Biochemist: One tryptophan stands out at this site, set among strand residues with lysines and glutamates close by. The target is Immunity protein 53 from Bacteroidota, and the binder is an antibody Fv, with HC for its heavy variable domain and LC for its light one. Residues are counted straight along each chain.

Target: MEILDWIQNWFKDNCDGDWEQGEGIQITTLENPGWEIEIDISNTSIANITIDGILNEKSKKDWYGVKIENQRFTASGDAGKLKFLLELFREMIEKIEN

Starting Fv: VH: QVQLVQSGAELKKPGASVKLSCKASGYTFKYSYVSWVKQATGQGLEWIGEIVPAWDRTYYNEKFKGRATLTADKSTSTAYMELRSLRSEDSAVYFCARADYNGRLEIWGTGTTVTVSS VL: DIQMTQSPSSLSASVGDRVTITCKASDHLDDGVAWYQQKPGQAPRLLISGTSRLETGVPSRFSGSGTGKDYTLTISSLQPEDFATYYCQQSEDDTTTFGGGTKVEIK

Predicted complex (target, then binder):
């Protein structure tokens, strides 16, 4: 399944009348430049997971980071990483649910 | 208005350490680069390294790697540079600067003078 | 690390003169150079980025050019306020190197 369809379906499946009234999914651009994705995971199988910040960095122009804390998935990366960050979230959800 | 306010002058003895601060205001500190540059009296500019506060991304000039440590406190928008095992040739003005991802030093602090004397 | 050799180390010139400062890189630069001006007792000021792009507020008498390993800063008509030291900079491959500086003295 294409990642845009997957994240859209995941969002729909997580709506329960309360969850979507919170922070939901936030995708923003960064100044340096890059992307940041923040997802409220309180209603998910990974809600009780904590991941201290993990940084994968090959250069100033090729990097990403991921963390889970306080029931929030946070991932950031360089300007070319939007799709990759979404795929990273999908991978974590699917690995735990399987 | 973008500003970088640096800590005051330091007088140290050889073998000591110094930790300099650089407080940022007027921009998003978390995802900007903060560079550190050394200038000994009457000498040129020497890049020490830089940090992006988010994810603690750091880059060092090999000459300073092992003696210099760059850190940042996002809650106070303050970058730090610690230099250990000080020698007389470490006497210099130390600047912090906001850099872009191409390493261009757009905004500079006023500098902190470090004097190392026995 | 790519080394930057800047010349001359100093020069004296009169108001109105054309001044040229050069930097030579030890290896080819894809991202070009930046140029900085520093007056006594002050922090450096960014003048030019991307080899030739003039920063906001920098007078048009300043210009930059170059490619590969060879770069120049030109002041087309030197003014009294241009008395300063000038530095070139490269930032290839996540490292930064400055030239040794050129002190411009007004006669």
């Amino acid at each position: 399944m294409e990642i845009l369809d997957w994240i859209q379906n995941w969002f729909k499946d997580n709506c329960d009348g309360d969850w979507e009234q919170g922070e939901g999914i936030q995708i923003t651009t960064l100044e340096n430049p890059g992307w940041e994705i923040e997802i409220d995971i309180s209603n998910t199988s990974i809600a009780n997971i904590t991941i201290d910040g993990i940084l994968n960095e090959k250069s100033k122009k090729d990097w990403y980071g991921v963390k889970i804390e306080n029931q929030r998935f946070t991932a950031s990366g360089d300007a070319g990483k939007l799709k990759f960050l979404l795929e990273l979230f999908r991978e974590m959800i699917e690995k735990i649910e399987n | 208005q973008v500003q970088l306010v640096q800590s005051g002058a330091e007088l140290k003895k050889p073998g000591a350490s110094v930790k300099l601060s650089c407080k940022a205001s007027g921009y998003t500190f978390k995802y900007s680069y903060v560079s550190w540059v050394k200038q000994a009296t009457g000498q040129g500019l020497e890049w020490i390294g830089e940090i992006v506060p988010a994810w603690d991304r750091t880059y060092y000039n090999e000459k300073f790697k092992g003696r210099a440590t760059l850190t940042a406190d996002k809650s106070t928008s303050t970058a730090y540079m610690e230099l250990r095992s000080l020698r007389s040739e470490d006497s210099a003005v130390y600047f912090c600067a906001r850099a872009d991802y191409n390493g261009r030093l757009e905004i500079w602090g006023t500098g902190t003078t470090v004097t190392v004397s026995s | 690390d790519i080394q930057m050799t800047q010349s001359p180390s100093s020069l004296s010139a009169s108001v109105g003169d054309r001044v040229t400062i050069t930097c030579k890189a030890s290896d080819h630069l894809d991202d070009g150079v930046a140029w900085y001006q520093q007056k006594p007792g002050q922090a450096p000021r960014l003048l030019i980025s991307g080899t030739s792009r003039l920063e906001t507020g920098v007078p048009s008498r300043f210009s930059g050019s170059g490619t590969g390993k060879d770069y120049t800063l030109t002041i087309s008509s030197l003014q009294p306020e241009d008395f300063a030291t000038y530095y070139c900079q490269q930032s290839e491959d996540d490292t930064t190197t400055f030239g040794g500086g050129t002190k411009v003295e007004i006669k």

Structural biologist: That tryptophan is the target's Trp63. In the starting model HC Trp55 lies against it, and the target's Glu57 and Lys60 offer opposite charges nearby. The structures are models, and whether each substitution helps or hurts binding is likewise a computed prediction that no experiment has confirmed.

Biochemist: The first variant pairs two substitutions, HC tyrosine 31 to valine and LC aspartate 94 to threonine. What do the old residues do?

Structural biologist: HC Tyr31, in CDR-H1, rests against the target's Leu30, Asn32 and Glu36. Its backbone hydrogen-bonds to Asn32 and its side chain to Glu36 and Ser76. LC Asp94, in CDR-L3, touches the target's Ser59 and Lys60 and hydrogen-bonds to the backbone of Lys60. The predicted effect of the pair is negative, so the starting design remains the template. The model gives no dependable placement for either new side chain. Valine cannot replace tyrosine's side-chain hydrogen bonds, and threonine lacks aspartate's charge, but the pair doesn't show which loss matters.

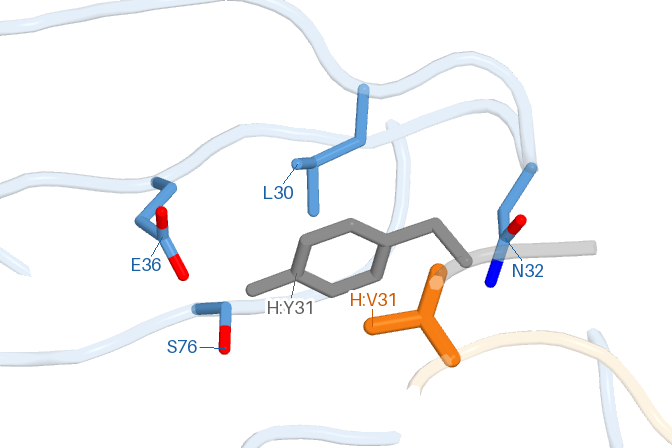
HC tyrosine 31 to valine, with the old side chain in gray, the new one in orange and the target's Leu30, Asn32, Glu36 and Ser76 in blue. Throughout, dashed lines are the polar contacts of just the one model drawn; a bond that most other predictions lack is treated as absent in the text.

Biochemist: Next, another pair on the same template: HC arginine 57 to isoleucine and HC tyrosine 101 to leucine.

Structural biologist: HC Arg57, in CDR-H2, forms a salt bridge with the target's Glu57 and lies along Leu55 and Trp63. HC Tyr101, in CDR-H3, sits against Pro33 and Lys61 of the target. Predicted affinity falls, and the template stands. Again the new contacts can't be read reliably. Isoleucine has no charge to offer Glu57, which probably hurts, though the leucine may contribute too.

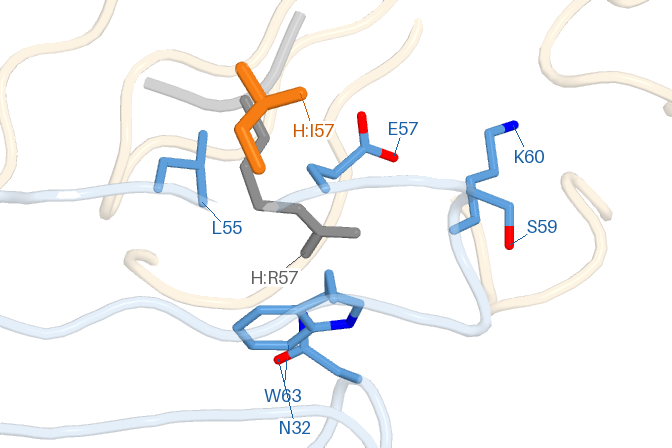
HC arginine 57 to isoleucine, with the target's Asn32, Leu55, Glu57, Ser59, Lys60 and Trp63.

Biochemist: Now LC aspartate 94 to serine, alone. The aspartate's contacts are the ones you gave, to the target's Ser59 and Lys60.

Structural biologist: This one is disfavored by the calculation, and the template does not change. The serine's position is uncertain in the model. Serine is polar but uncharged, so a likely reason is the loss of a negative charge beside the target's Lys60. Here the effect belongs to position 94 alone, which the earlier pair could not show.

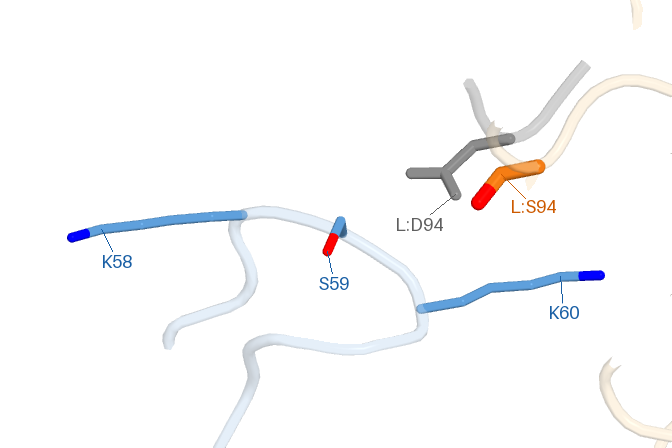
LC aspartate 94 to serine, with the target's Lys58, Ser59 and Lys60.

Biochemist: What about HC lysine 30 to proline, also in CDR-H1?

Structural biologist: HC Lys30 only grazes the target's Glu36. The calculation sees essentially no change in binding, so the substitution is not carried forward. The proline makes no lasting contact with the target. Presumably there was little to lose, since the lysine was hardly engaged.

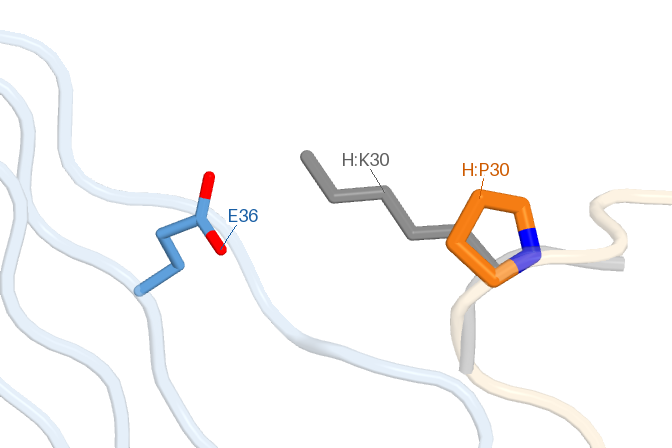
HC lysine 30 to proline, with the target's Glu36.

Biochemist: Then HC tyrosine 101 to isoleucine. The tyrosine, as you said, sits against the target's Pro33 and Lys61.

Structural biologist: Predicted affinity rises, and this variant becomes the template. HC Ile101 touches Pro33, Lys60 and Lys61, while HC Tyr31 loses its hydrogen bond to the target's Ser76. A smaller, apolar side chain may suit the surface around Pro33, but that is only an inference.

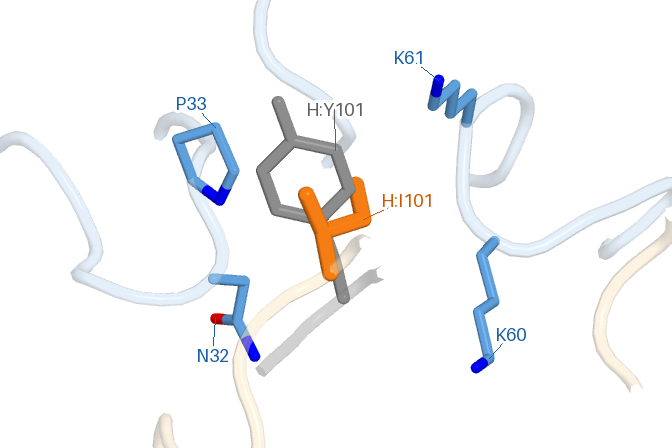
HC tyrosine 101 to isoleucine, with the target's Asn32, Pro33, Lys60 and Lys61.

Biochemist: On that new template, a pair: HC tryptophan 55 to leucine and HC leucine 105 to threonine.

Structural biologist: HC Trp55, in CDR-H2, covers the target's Gly53, Trp63, Gly65, Val66, Lys67 and Ser76, and hydrogen-bonds to Ser76. HC Leu105, in CDR-H3, has no stable contact with the target. Together the two are predicted to impair binding severely, and the template is kept. Neither new residue is placed with any confidence. Leucine is smaller than tryptophan and has no aromatic ring, so lost coverage is a plausible cause, but this variant cannot separate the two substitutions.

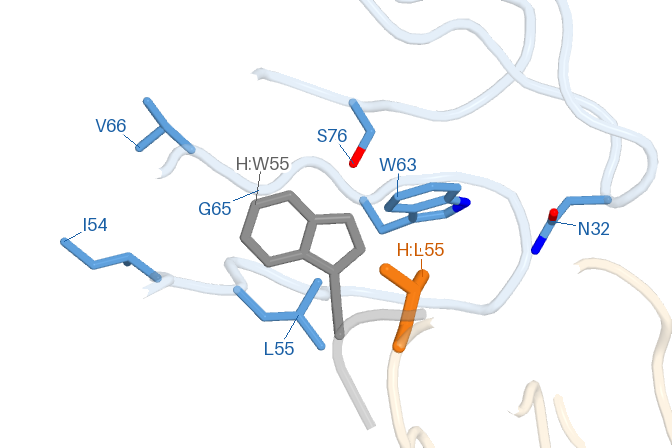
HC tryptophan 55 to leucine, with the target's Asn32, Ile54, Leu55, Trp63, Gly65, Val66 and Ser76.

Biochemist: Back to CDR-H3, with HC isoleucine 101 to leucine. The isoleucine touches the target's Pro33, Lys60 and Lys61.

Structural biologist: The predicted effect is negative, and isoleucine stays in the template. HC Leu101 reaches the same three target residues, so the contacts don't explain the drop. The two side chains match in size and polarity and differ in where they branch, so shape may matter here.

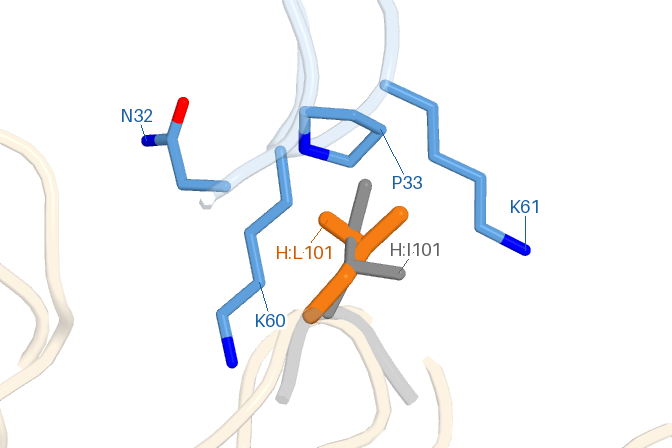
HC isoleucine 101 to leucine, with the target's Asn32, Pro33, Lys60 and Lys61.

Biochemist: And HC phenylalanine 29 to glutamate, in CDR-H1?

Structural biologist: HC Phe29 has no steady contact with the target. Even so, the calculation strongly disfavors the glutamate, and the template is unchanged. The model offers no trustworthy contacts for it. With no contact lost, the interface doesn't account for the result. Swapping a large apolar ring for a charge may disturb the loop itself.

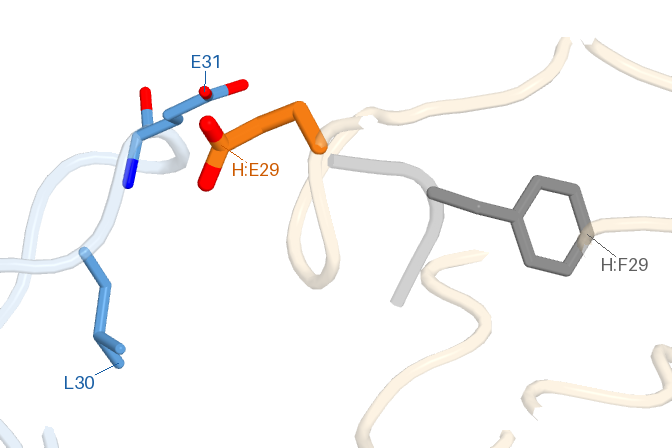
HC phenylalanine 29 to glutamate, laid onto the earlier design's pose, with the target's Leu30 and Glu31.

Biochemist: LC aspartate 94 to isoleucine comes next. The template still has the aspartate against the target's Ser59 and Lys60, bonded to the Lys60 backbone.

Structural biologist: Predicted affinity falls steeply, so the aspartate is retained. The isoleucine has no reliable pose. It has neither charge nor a polar group to offer the target's Lys60, which probably explains the loss.

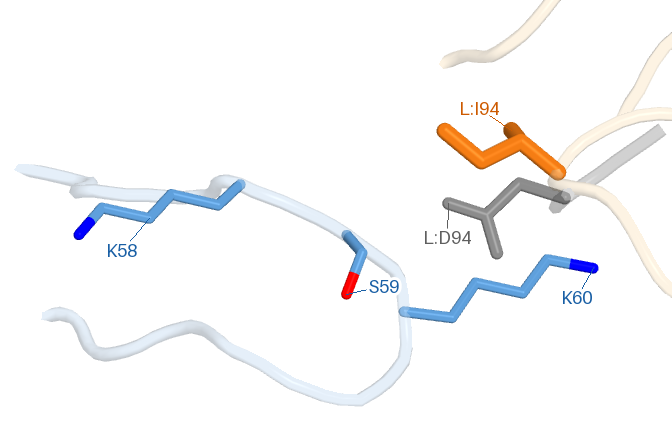
LC aspartate 94 to isoleucine, laid onto the earlier design's pose, with the target's Lys58, Ser59 and Lys60.

Biochemist: HC tyrosine 33 to arginine, then. That is the CDR-H1 tyrosine lying against the target's Asn32 and Lys60.

Structural biologist: This substitution is predicted to impair binding by a wide margin, and the template holds. The arginine's contacts are unresolved. A second positive charge near the target's Lys60 would be expected to repel it, which is the simplest explanation.

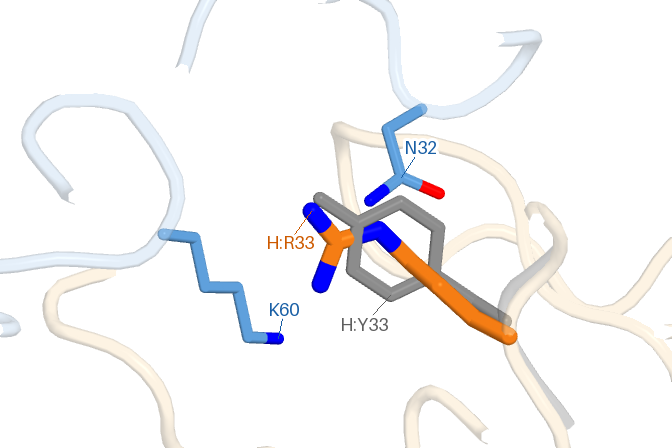
HC tyrosine 33 to arginine, with the target's Asn32 and Lys60.

Biochemist: Now HC tryptophan 55 to leucine by itself, with HC Leu105 left in place. The tryptophan's contacts are as before, from Trp63 across to Ser76 on the target.

Structural biologist: A large predicted loss, and the tryptophan stays in the template. The leucine is not placed dependably. This variant shows that the substitution at 55 is enough to do heavy damage, whatever the threonine at 105 adds. The likely reason is that leucine is too small, and not aromatic, to cover the same target surface.

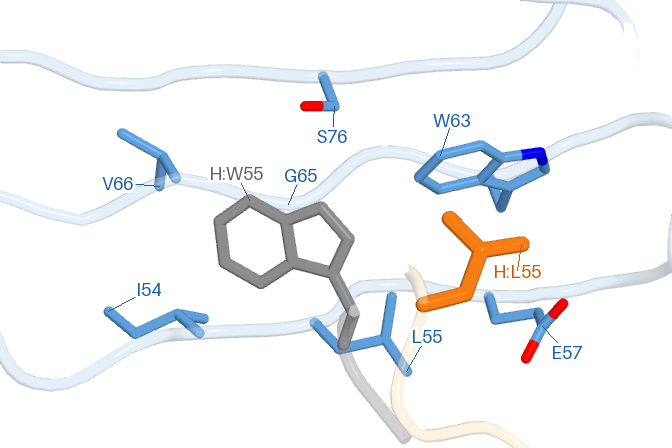
HC tryptophan 55 to leucine, laid onto the earlier design's pose, with the target's Ile54, Leu55, Glu57, Trp63, Gly65, Val66 and Ser76.

Biochemist: What of HC threonine 28 to glycine, at the edge of CDR-H1?

Structural biologist: HC Thr28 hydrogen-bonds to the target's Glu31. Binding is predicted to be practically unaltered, and the template keeps its threonine. HC Gly28 retains only a faint touch on Glu31, while HC Tyr31 gains a hydrogen bond to the target's Ser76. That gain may offset the loss, or the threonine's bond may have counted for little.

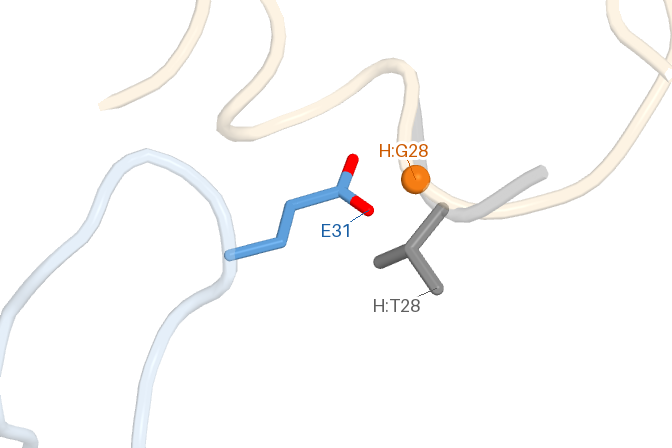
HC threonine 28 to glycine, with the target's Glu31.

Biochemist: HC arginine 57 to methionine, on its own. The arginine still pairs with the target's Glu57 and lies along Leu55 and Trp63.

Structural biologist: The calculation disfavors it, so the arginine remains. The methionine's contacts are not resolved. Methionine is long and apolar, so it might still reach Leu55 and Trp63, but it cannot form a salt bridge with the target's Glu57. That missing charge is the probable cause.

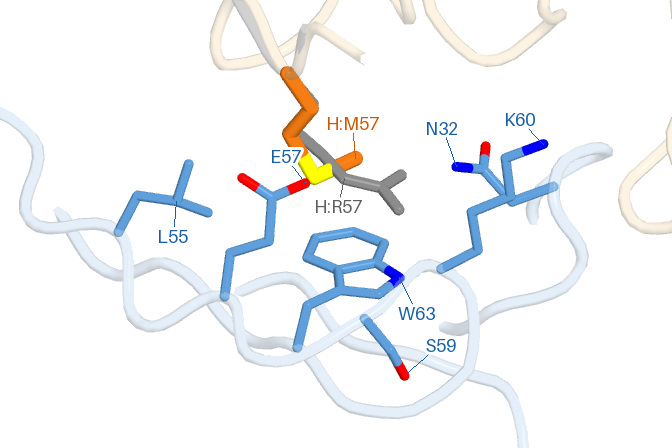
HC arginine 57 to methionine, with the target's Asn32, Leu55, Glu57, Ser59, Lys60 and Trp63.

Biochemist: And HC tyrosine 31 to asparagine? In the present template the tyrosine rests on the target's Leu30, its backbone hydrogen-bonds to Asn32 and its side chain to Glu36.

Structural biologist: The predicted effect is positive, and this variant is the new template. HC Asn31 keeps the backbone hydrogen bond to the target's Asn32 but loses the tyrosine's other contacts. A shorter list of contacts doesn't explain a gain. What it does suggest is that the large ring isn't required here.

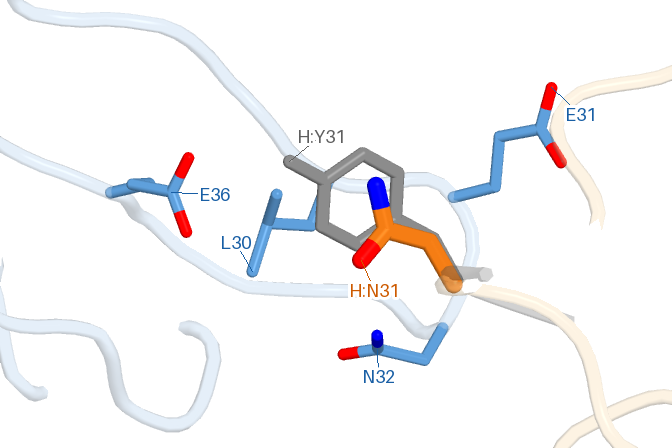
HC tyrosine 31 to asparagine, with the target's Leu30, Glu31, Asn32 and Glu36.

Biochemist: On this template, HC arginine 57 to asparagine. The arginine's salt bridge to the target's Glu57 is intact beforehand, as are its contacts with Leu55 and Trp63.

Structural biologist: Predicted affinity drops sharply, and the template keeps the arginine. The asparagine has no dependable position. It is polar but shorter and uncharged, so polarity alone seems not to replace a positive charge opposite the target's Glu57.

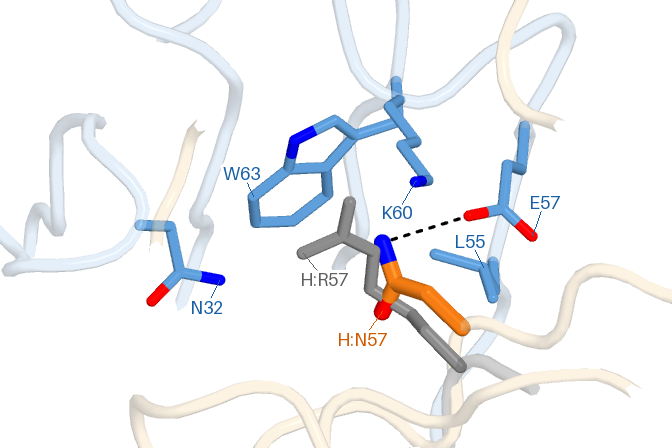
HC arginine 57 to asparagine, with the target's Asn32, Leu55, Glu57, Lys60 and Trp63.

Biochemist: Next, HC tyrosine 59 to phenylalanine, in CDR-H2. The substitution removes only a hydroxyl.

Structural biologist: The tyrosine hydrogen-bonds to the target's Glu57 and lies against Glu57 and Lys60. The phenylalanine is favored by the calculation and enters the template. HC Phe59 still touches both residues, without the hydrogen bond. The ring therefore appears to matter more than the hydroxyl, perhaps because the hydroxyl is costly to bury.

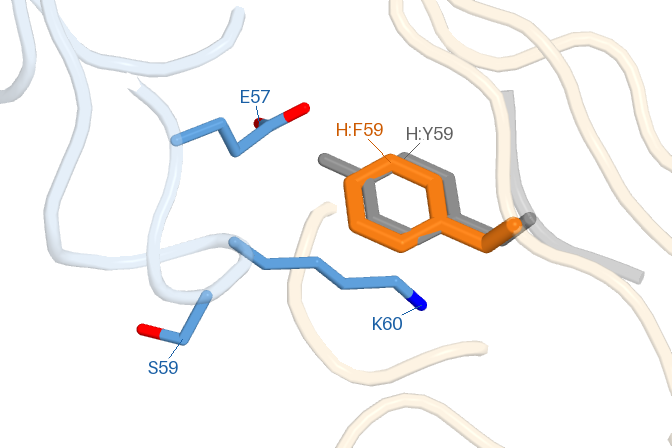
HC tyrosine 59 to phenylalanine, with the target's Glu57, Ser59 and Lys60.

Biochemist: Now a pair in CDR-H1: HC threonine 28 to arginine and HC tyrosine 33 to phenylalanine.

Structural biologist: In this template HC Thr28 has only a marginal contact with the target's Glu31, and HC Tyr33 lies against Lys60. The pair is predicted to improve binding, and the variant becomes the template. HC Arg28 forms a salt bridge with Glu31, HC Phe33 touches Asn32 and Lys60, and HC Glu50 now rests against Lys60 as well. Opposite charges at Glu31 are a plausible source of the gain, but the substitutions were not tested apart, so the credit stays shared.

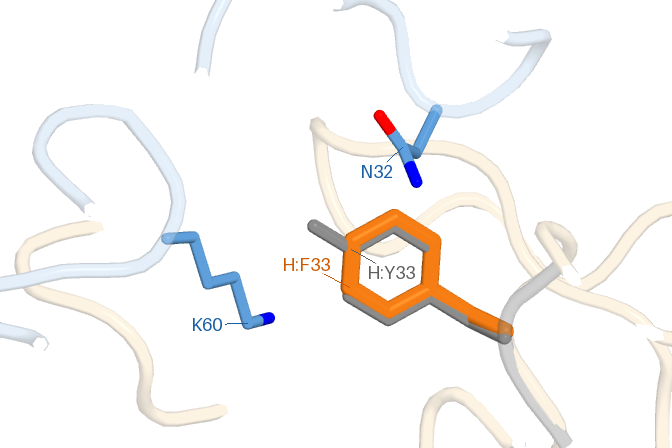
HC tyrosine 33 to phenylalanine, with the target's Asn32 and Lys60.

Biochemist: So where does the template end up?

Structural biologist: That variant is the best of the series, and its predicted gain over the starting design is large. It carries five HC substitutions: arginine 28, asparagine 31, phenylalanine 33, phenylalanine 59 and isoleucine 101. LC is unchanged.

Final Fv: VH: QVQLVQSGAELKKPGASVKLSCKASGYRFKNSFVSWVKQATGQGLEWIGEIVPAWDRTFYNEKFKGRATLTADKSTSTAYMELRSLRSEDSAVYFCARADINGRLEIWGTGTTVTVSS VL: DIQMTQSPSSLSASVGDRVTITCKASDHLDDGVAWYQQKPGQAPRLLISGTSRLETGVPSRFSGSGTGKDYTLTISSLQPEDFATYYCQQSEDDTTTFGGGTKVEIK

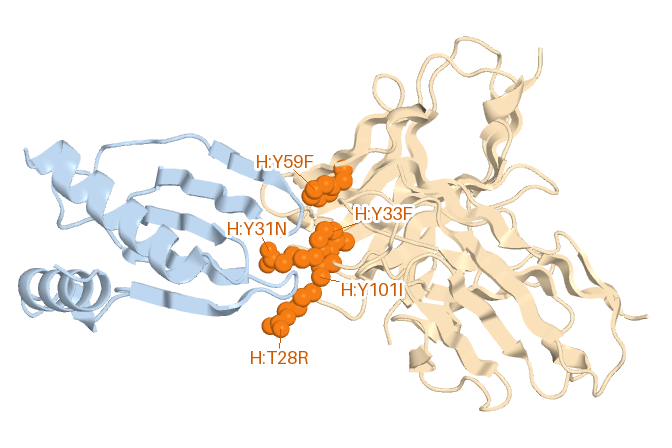
The whole final complex, with the target in pale blue, the binder in pale orange and the side chains that differ from the start as orange spheres.

Biochemist: What, then, does this target want from a binder?

Structural biologist: The predictions favor a large aromatic at HC 55, covering the target's Trp63 and the strand residues around it; leucine there is heavily penalized. They favor a positive charge at HC 57 to pair with the target's Glu57, since methionine and asparagine each lose without it. Around the target's Lys60 they favor the aspartate at LC 94, because serine and isoleucine both do worse.

Biochemist: And the other positions?

Structural biologist: HC 59 favors a ring without a hydroxyl. At HC 33 an added positive charge should be avoided near Lys60; phenylalanine is acceptable there, though its own benefit is unproven. HC 101 favors isoleucine over both tyrosine and leucine, for reasons the contacts don't settle. HC 31 does better with asparagine than with tyrosine, also without a clear explanation. At HC 28 glycine changes little, and arginine is promising opposite the target's Glu31 but was tested only in a pair. HC 30 tolerates proline. HC Phe29 is worth leaving alone even though it has no steady contact with the target, because a glutamate there is predicted to be very costly.